# Minibinder against a methylmalonic aciduria and homocystinuria type D protein

The target is a plant (Viridiplantae) version of the methylmalonic aciduria and homocystinuria type D protein, possibly one domain of it. The binder is an 81-residue minibinder. Every structure and every outcome on this page is computed, not measured at the bench.

Target sequence: MVPAGLPLSTPWGLEYSIHECPRRHRDDVAALFPGTSLDGMLVIPTCQHAQMDLVQMGQRVEDEKDRLLERFVEFAKTVCERLAALGHWADYIDPCSGLPMVHRATNAVYGEVEGLVTLLGYRTQNAGCCKIILHPKWGSNVYPASLFAKAPLAAVVAAIEEAVAALRERL

Starting design: GTITVEQSELSSEVLKSLKKGDTLIIKLPDGSSLEYKYEDGKLIPLNKSENPPMYVEFKEDYAILRPEDEDYGGIIILPKQ

Backbone model:
């Protein structure tokens, strides 16, 4: 497992890391983006600290999911738009549907839990018929979501830092 | 020697500065630390049995840390900003 202190943090509780696409993850990623080469593909898992266990039912859980979804989508759209303005390919996965949102091809659903296990080695727990991720700092109080980019590392970092600064001003 | 950084100060340059036998200490915001012995491209944990040894791979502009015991994607360590 990647140690808890190595992923990078934002001021609002989004944690992220940047990875080259590992060999055993390539088929899953290729299914999301038919016709796109995986050469130079960077995979950017994110985890947000949820105020409660999101597996439970109830209005408070749905409100928290909506809050975290809105924050992720604003972050991810800013990153992808900045990279596209520079002429680079980028996408993000809707955490609700598991589908790519910029390059909307007929694709398989992305497995966020399986992605985090493969990229970071996080543990999982069964919750009914589903697996949930166990974050090393937050346990099950976690909202996972992912981005993908084919761009120089410096451009990806700059786009992320711009998105972080923009969202920090609204908090 | 010993090289000590806060988590936010960890960079590919810090990793490139490591010499055989150096100790790398990464101080975490919660007051705990990750402690490693550096040996020829490998970070060997000193006091944490749950953390695997990690390979350090250097690219032109960044580094990658890969846990030894699993074949999965390593985490990119950014250059100094």

## The site

The binder sits against three parts of the target: the loop at its N-terminus (M1 to L6), a strand carrying I18, H19 and E20, and helices that supply R24, T118, L119, L153, V157 and E161.

In the starting design, binder residues L34, N51 and M54 pack on the target's P3, and L28 packs on its G5. Binder Q7 hydrogen-bonds to the target backbone at G5 and P7. Binder strand 7 runs beside the target strand, with I76 pairing backbone to backbone with the target's I18. Two salt bridges flank this: binder K59 with target E20, and binder E70 with target R24. Each candidate below is compared with the running best at that point.

## Y72W+I76V

Y72W+I76V in the binder is expected to lower affinity for the target. The running best stays as it is. Binder Y72 is in a loop, against the target's R24 and T118; W72 keeps both and adds M1 and V117. Binder I76, in strand 7, packs on the target's I18, H19 and L153. V76 keeps the backbone pairing with I18 but loses H19. Valine is the shorter side chain, which may be the cost, though the pair is not separated.

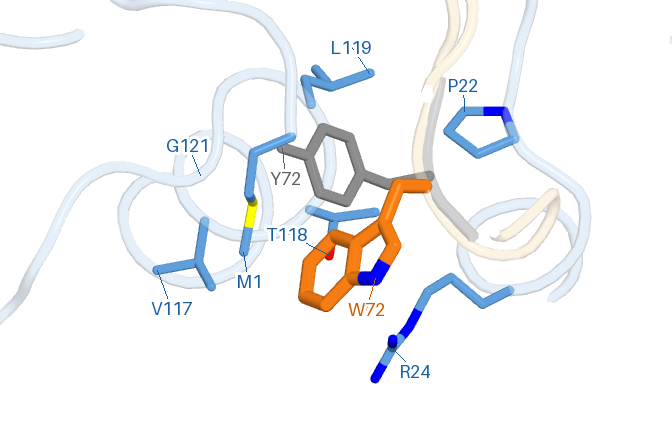
Close-up of Y72W, with the old side chain in gray, the new one in orange and target residues including M1, R24, V117 and T118 in blue. These views use one predicted model apiece and draw its polar contacts as dashes; a bond that most other predictions lack is treated as absent in the text.

## L34F+D71N

Once L34F+D71N is made, the binder is predicted to grip the target far more loosely than the running best does, so neither swap is kept. Binder L34, in strand 3, packs on the target's P3 and L6; F34 packs on A4 instead. In a loop, binder D71 makes a backbone hydrogen bond to the target's R24, and N71 is left with only faint contact there. The K59 salt bridge with target E20 also disappears. The larger aromatic ring probably does not settle where the leucine did, but D71N may share the blame.

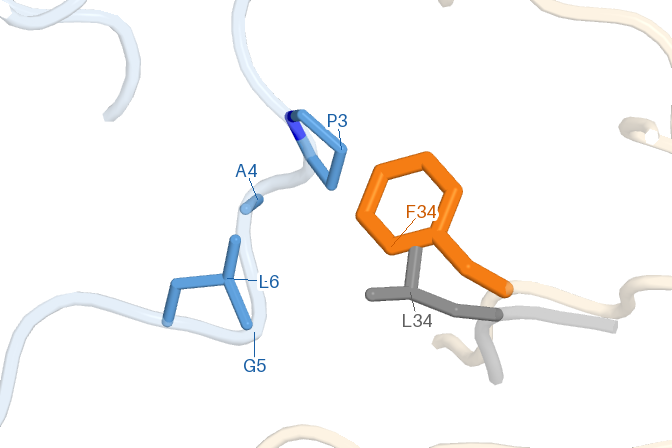
Close-up of L34F, with the target's P3, A4, G5 and L6.

## N51H+I64R

When N51H+I64R is modelled, the predicted complex with the target is strongly destabilized, and the running best is unchanged. In a binder loop, H51 still packs on the target's P3 and adds M1. In strand 6, I64 packs on the target's E20, and R64 forms a salt bridge with it. Binder K59 loses its own salt bridge to that same E20. The new charge pair therefore probably replaces an old one rather than adding to it. That does not fully explain so large a drop.

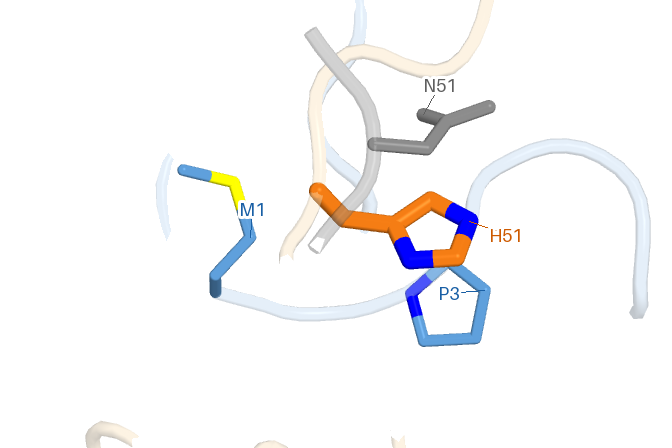
Close-up of N51H, with the old binder laid onto the new pose and the target's M1 and P3 drawn.

## I64D+I76F

Applied to this binder, I64D+I76F is predicted to be strongly detrimental to binding the target, and the running best carries on without it. Both positions are in strands facing the target: I64 packs on E20, while I76 packs on I18, H19 and L153 and pairs with the I18 backbone. With both swapped, the model finds no arrangement it trusts, so there are no new contacts to read. A charged side chain in place of an apolar one at 64 is a likely problem, but the share due to F76 is unknown.

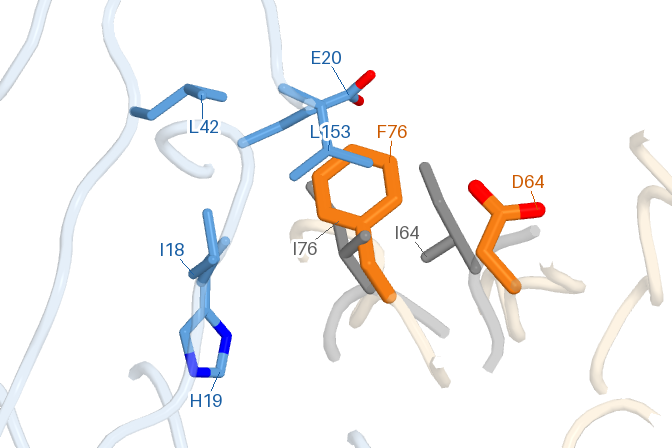
Close-up of I76F and I64D, with the target's I18, H19, E20, L42 and L153.

## K59N+P79G

Regarding the target, the K59N+P79G variant is predicted to be a much worse binder than the running best, which stays in place. Both residues are in binder loops. K59 forms a salt bridge with the target's E20, and P79 only grazes L153; N59 and G79 have no lasting contact with the target. The whole pose moves, with binder L28 leaving the target's G5 and L34 leaving L6. Asparagine has no charge to offer E20, which probably contributes.

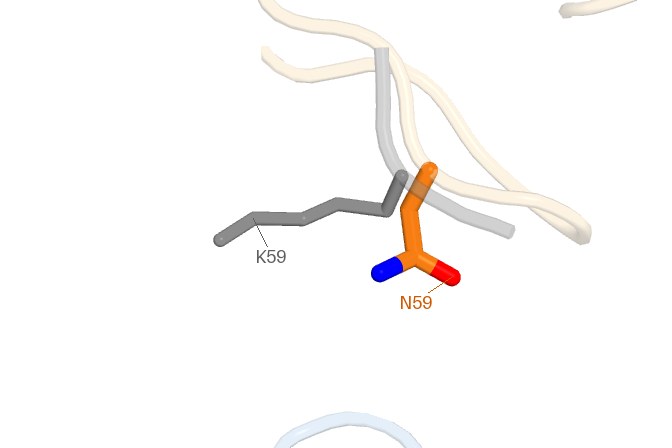
Close-up of K59N, with the old binder laid onto the new pose; no target residue is close enough to be drawn.

## I26L+R66I

Per the model, I26L+R66I probably does not alter affinity for the target. With nothing gained, the running best is kept as it was. Binder I26, in strand 2, lightly touches the target's L6, and L26 lightly touches G5 and L6. Binder residue 66, in strand 6, has no settled contact with the target before or after. Isoleucine and leucine are similar in size and equally apolar, which fits the flat result. The contacts do not explain why losing the L28 and L34 packing seen in this model costs nothing.

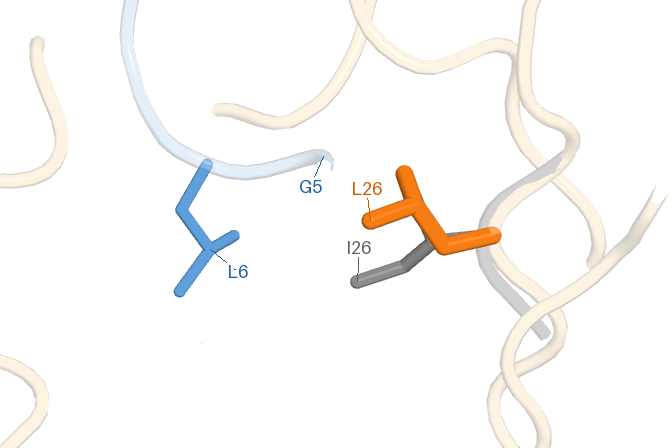
Close-up of I26L, with the target's G5 and L6.

## L28K+Y72F

L28K+Y72F in the binder is expected to lower affinity for the target by a wide margin, and it is not carried forward. Binder L28, in strand 2, packs on the target's G5, whereas K28 only brushes A4. In its loop, F72 spreads thin contacts over the target's M1, V2, P22, R24 and T118, where Y72 packs firmly on the last two. New backbone pairing with R24 and E20 does not rescue the candidate. A charged lysine is probably a poor exchange for leucine beside this mostly apolar loop.

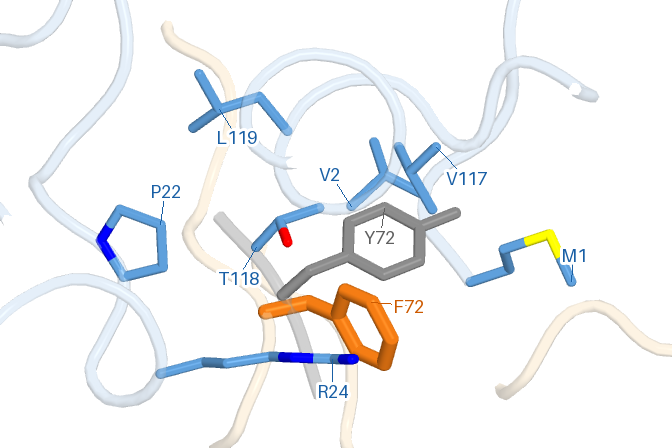
Close-up of Y72F, with target residues including M1, V2, P22, R24 and T118.

## Y36S+Q81E

Once Y36S+Q81E is made, the binder is predicted to grip the target more loosely than the running best does, so the running best stands. Binder Y36, in strand 3, lightly touches the target's P3, and the small S36 does not reach it steadily. Q81, at the binder's C-terminal end, grazes the target's V157 and E161. E81 puts a negative charge close to E161, also negative, and repulsion there is a likely part of the loss.

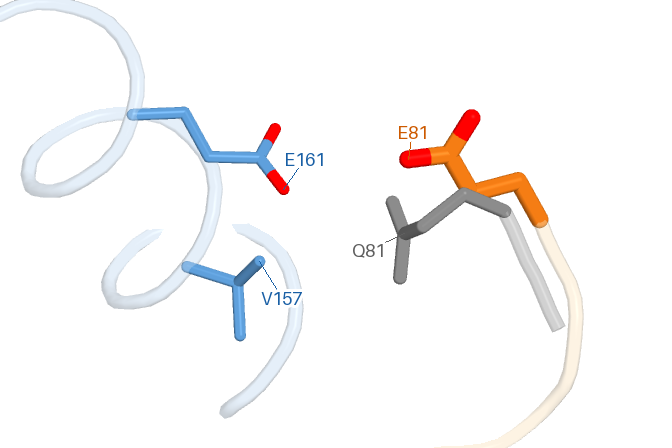
Close-up of Q81E, with the target's V157 and E161.

## L34Y+L78D

When L34Y+L78D is modelled, the predicted complex with the target is strongly destabilized; the running best keeps both leucines. In strand 3, Y34 holds the target's P3 but exchanges L6 for A4. In a loop near the binder's C-terminus, L78 packs on L153 and V157 of a target helix, and D78 barely reaches L153. Charged aspartate is probably ill-suited to that apolar pair, though the two swaps cannot be told apart.

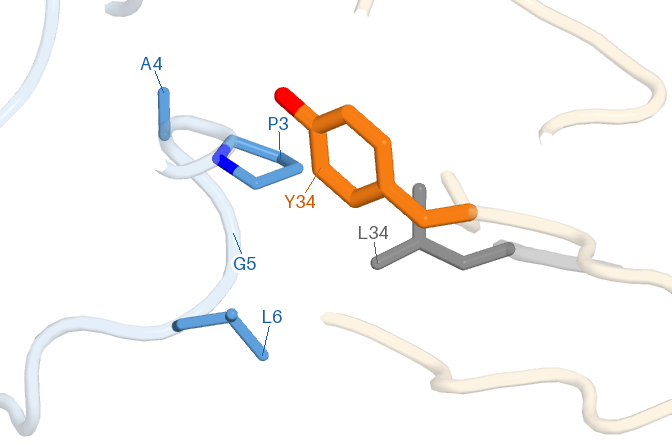
Close-up of L34Y, with the target's P3, A4, G5 and L6.

## G73T+G74Y

Applied to this binder, G73T+G74Y is predicted to be highly detrimental to binding the target, and the glycines stay. They sit in the loop before binder strand 7, where G74 makes a backbone hydrogen bond to the target's H19. T73 packs on E20 and Y74 packs on V2 and H19, but that hydrogen bond is gone and the binder shifts. K59 also loses its salt bridge with the target's E20. Added bulk in a tight loop is a plausible cause.

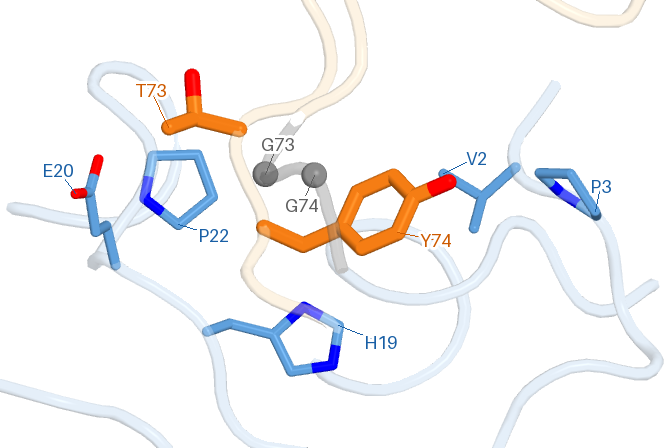
Close-up of G74Y and G73T, with the target's V2, P3, H19, E20 and P22.

## Q7E+Y36G

Regarding the target, the Q7E+Y36G variant is predicted to be a far worse binder than the running best, which remains unchanged. The side chain of Q7, in a binder loop, hydrogen-bonds to the target backbone at G5 and P7; E7 keeps no steady contact. In strand 3, G36 loses the light touch that Y36 has on P3. Elsewhere, binder M54 lets go of P3. The lost hydrogen bonds at 7 probably matter, but G36 may contribute too.

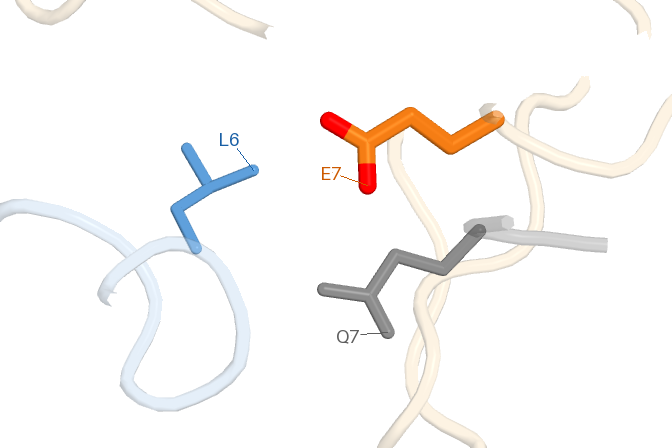
Close-up of Q7E, with the old binder laid onto the new pose and the target's L6 drawn.

## Y72M+G74I

Per the model, Y72M+G74I probably lowers affinity for the target, and by a lot. The running best is retained. In the binder loop, M72 gives up the target's R24 and T118 for L119 and L120, and its backbone hydrogen-bonds to H19. I74 packs on H19 but no longer makes the backbone hydrogen bond that G74 makes there. The pose shifts, and binder L28, L34 and M54 lose their packing on the target's N-terminal loop. As with Y74, a bulky side chain in place of the glycine may be what displaces the binder.

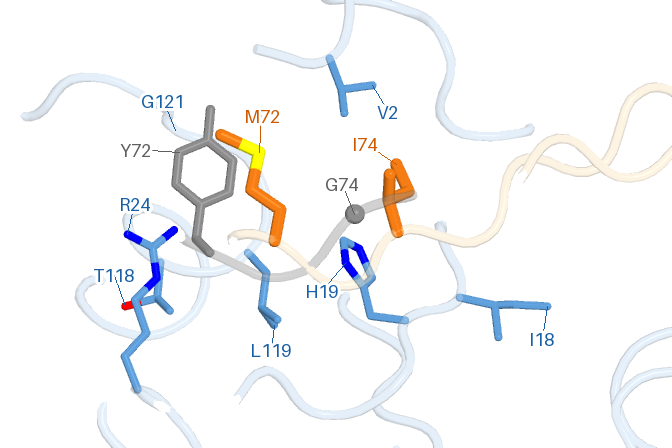
Close-up of Y72M and G74I, with target residues including V2, H19, R24, T118 and L119.

## Q7Y+K59E

Q7Y+K59E in the binder is expected to lower affinity for the target severely, so it goes no further. Y7 packs on the target's L6, P7 and K137, but without the hydrogen bonds Q7 makes to the target backbone. At 59, lysine's salt bridge with the target's E20 is lost, and E59 makes no steady contact. The pose shifts here too. Reversing the charge opposite an acidic residue is a likely contributor.

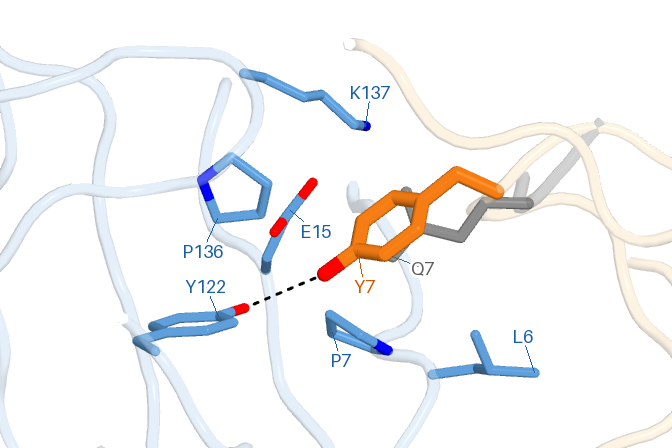
Close-up of Q7Y, with the old binder laid onto the new pose and target residues including L6, P7, P136 and K137.

## Q7R+L78P

Once Q7R+L78P is made, the binder is predicted to grip the target more tightly than the running best does. Both swaps are carried forward, so the running best now has R7 and P78. The R7 side chain hydrogen-bonds to the target backbone at L6 and also packs on L6 and L8. P78 packs on the target's L153 and V157, just as L78 does. Arginine is long enough to combine a polar contact with packing, which may be the gain, while proline keeps the other end apolar. Neither swap is tested alone.

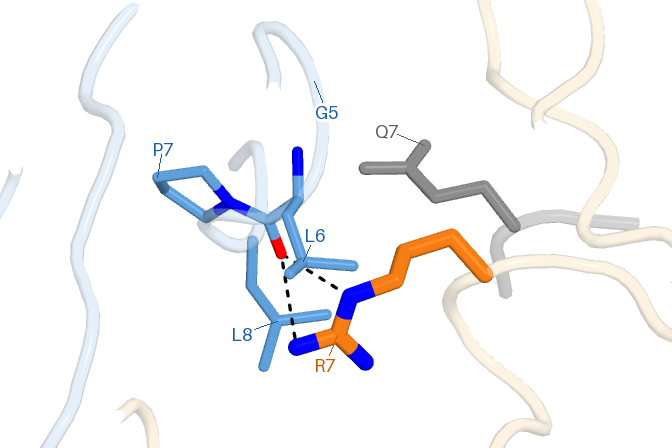
Close-up of Q7R, with the target's G5, L6, P7 and L8.

## D71Q+G74P

When D71Q+G74P is modelled, the predicted complex with the target is stabilized further, and both swaps join the running best. P74 keeps the loop's backbone hydrogen bond to the target's H19 and adds backbone pairing with E20. Q71 gives up packing on R24 for faint contact with M1 and G121. Nearby, binder E70 gains a salt bridge and a backbone hydrogen bond to R24, though M54 loses its packing on P3 and L6. The firmer backbone contact at 74 probably helps, with Q71's share unknown.

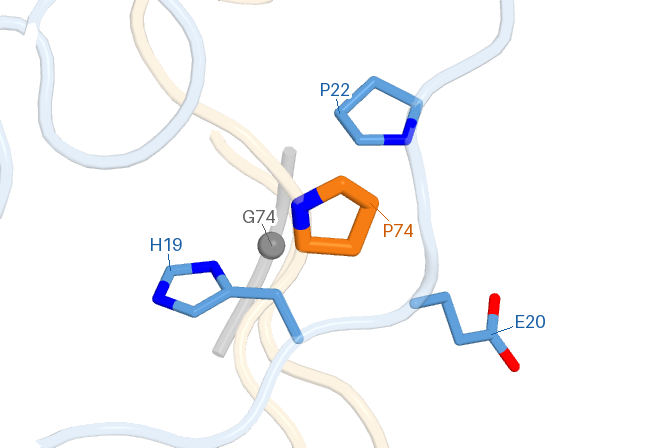
Close-up of G74P, with the target's H19, E20 and P22.

## P74K+Q81M

Applied to this binder, P74K+Q81M is predicted to be detrimental to binding the target, and the running best keeps P74 and Q81. K74 only skims the target's I18, H19 and E20, without the backbone hydrogen bonds P74 makes to H19 and E20. Binder E70 also loses its salt bridge with R24. At the C-terminal end, M81 packs on A154 as well as V157, so contact there grows. The lost backbone bonds are the likelier cause.

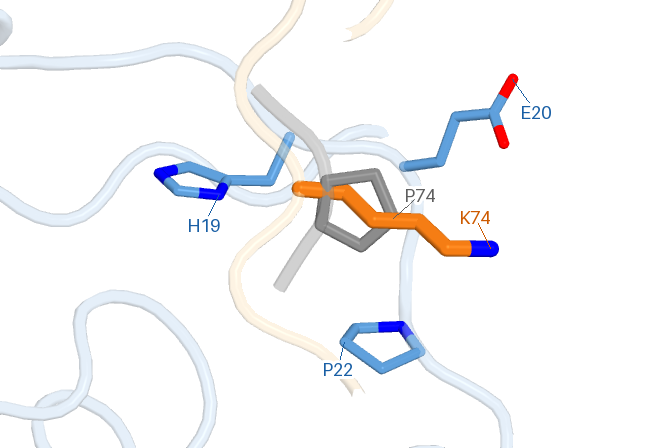
Close-up of P74K, with the target's H19, E20 and P22.

## I76Y+Q81E

Regarding the target, the I76Y+Q81E variant is predicted to be a far worse binder than the running best, which is left as it was. I76 sits in the middle of strand 7, packed on the target's I18, H19, E20 and L153 and paired with the I18 backbone; Q81 packs on V157. With Y76 and E81 the model again gives no trustworthy pose, so the contacts cannot say what fails. Tyrosine is much larger than isoleucine and may not fit.

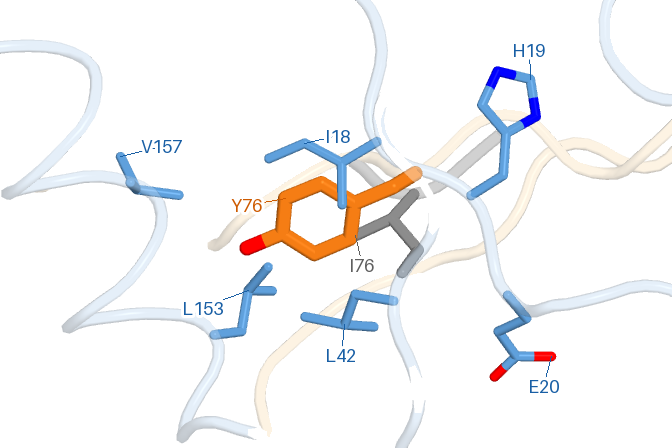
Close-up of I76Y, with the variant laid onto the earlier design's pose and target residues including I18, H19, E20, L153 and V157.

## The overall best

The best design is the starting binder with Q7R+D71Q+G74P+L78P. It is predicted to bind far better than the start, and its modelled interface is confident.

Final design: GTITVERSELSSEVLKSLKKGDTLIIKLPDGSSLEYKYEDGKLIPLNKSENPPMYVEFKEDYAILRPEDEQYGPIIIPPKQ

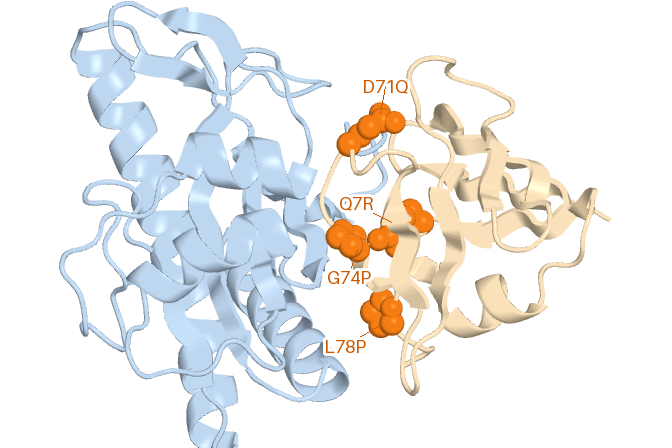
The whole final complex, target in pale blue and binder in pale orange, with the side chains that differ from the start as orange spheres.

## What this target wants from a binder

All of this is what the predictions favor, and since every candidate pairs two swaps, no single position is proven.

The center of the interface is binder strand 7 beside the target's I18 to E20 strand. Position 76 favors isoleucine: valine, phenylalanine and tyrosine all come in losing pairs. In the loop just before it, position 74 should hold its backbone bonds to H19 and E20. Proline does so in the best design, while tyrosine, isoleucine and lysine lose the bond to H19 and fare worse.

The target's N-terminal loop favors modest apolar side chains: leucine at 28 and at 34, where both aromatics tried give up L6. Position 7 suits a side chain that hydrogen-bonds to the target backbone, as glutamine and especially arginine do in the models; glutamate and tyrosine do not. Tyrosine remains the safest choice at 72, since tryptophan, phenylalanine and methionine all sit in weaker candidates.

The target's L153 and V157 want an apolar partner at 78, where proline and leucine serve and aspartate looks poor. Acidic residues need care near the target's own acids: glutamate at 81 faces E161, and at 59 it replaces a lysine that can pair with E20. Position 64 is better left as isoleucine, as neither charge tried there helps. E70 is worth keeping for its salt bridge with R24, and positions 26 and 66 appear tolerant of apolar swaps.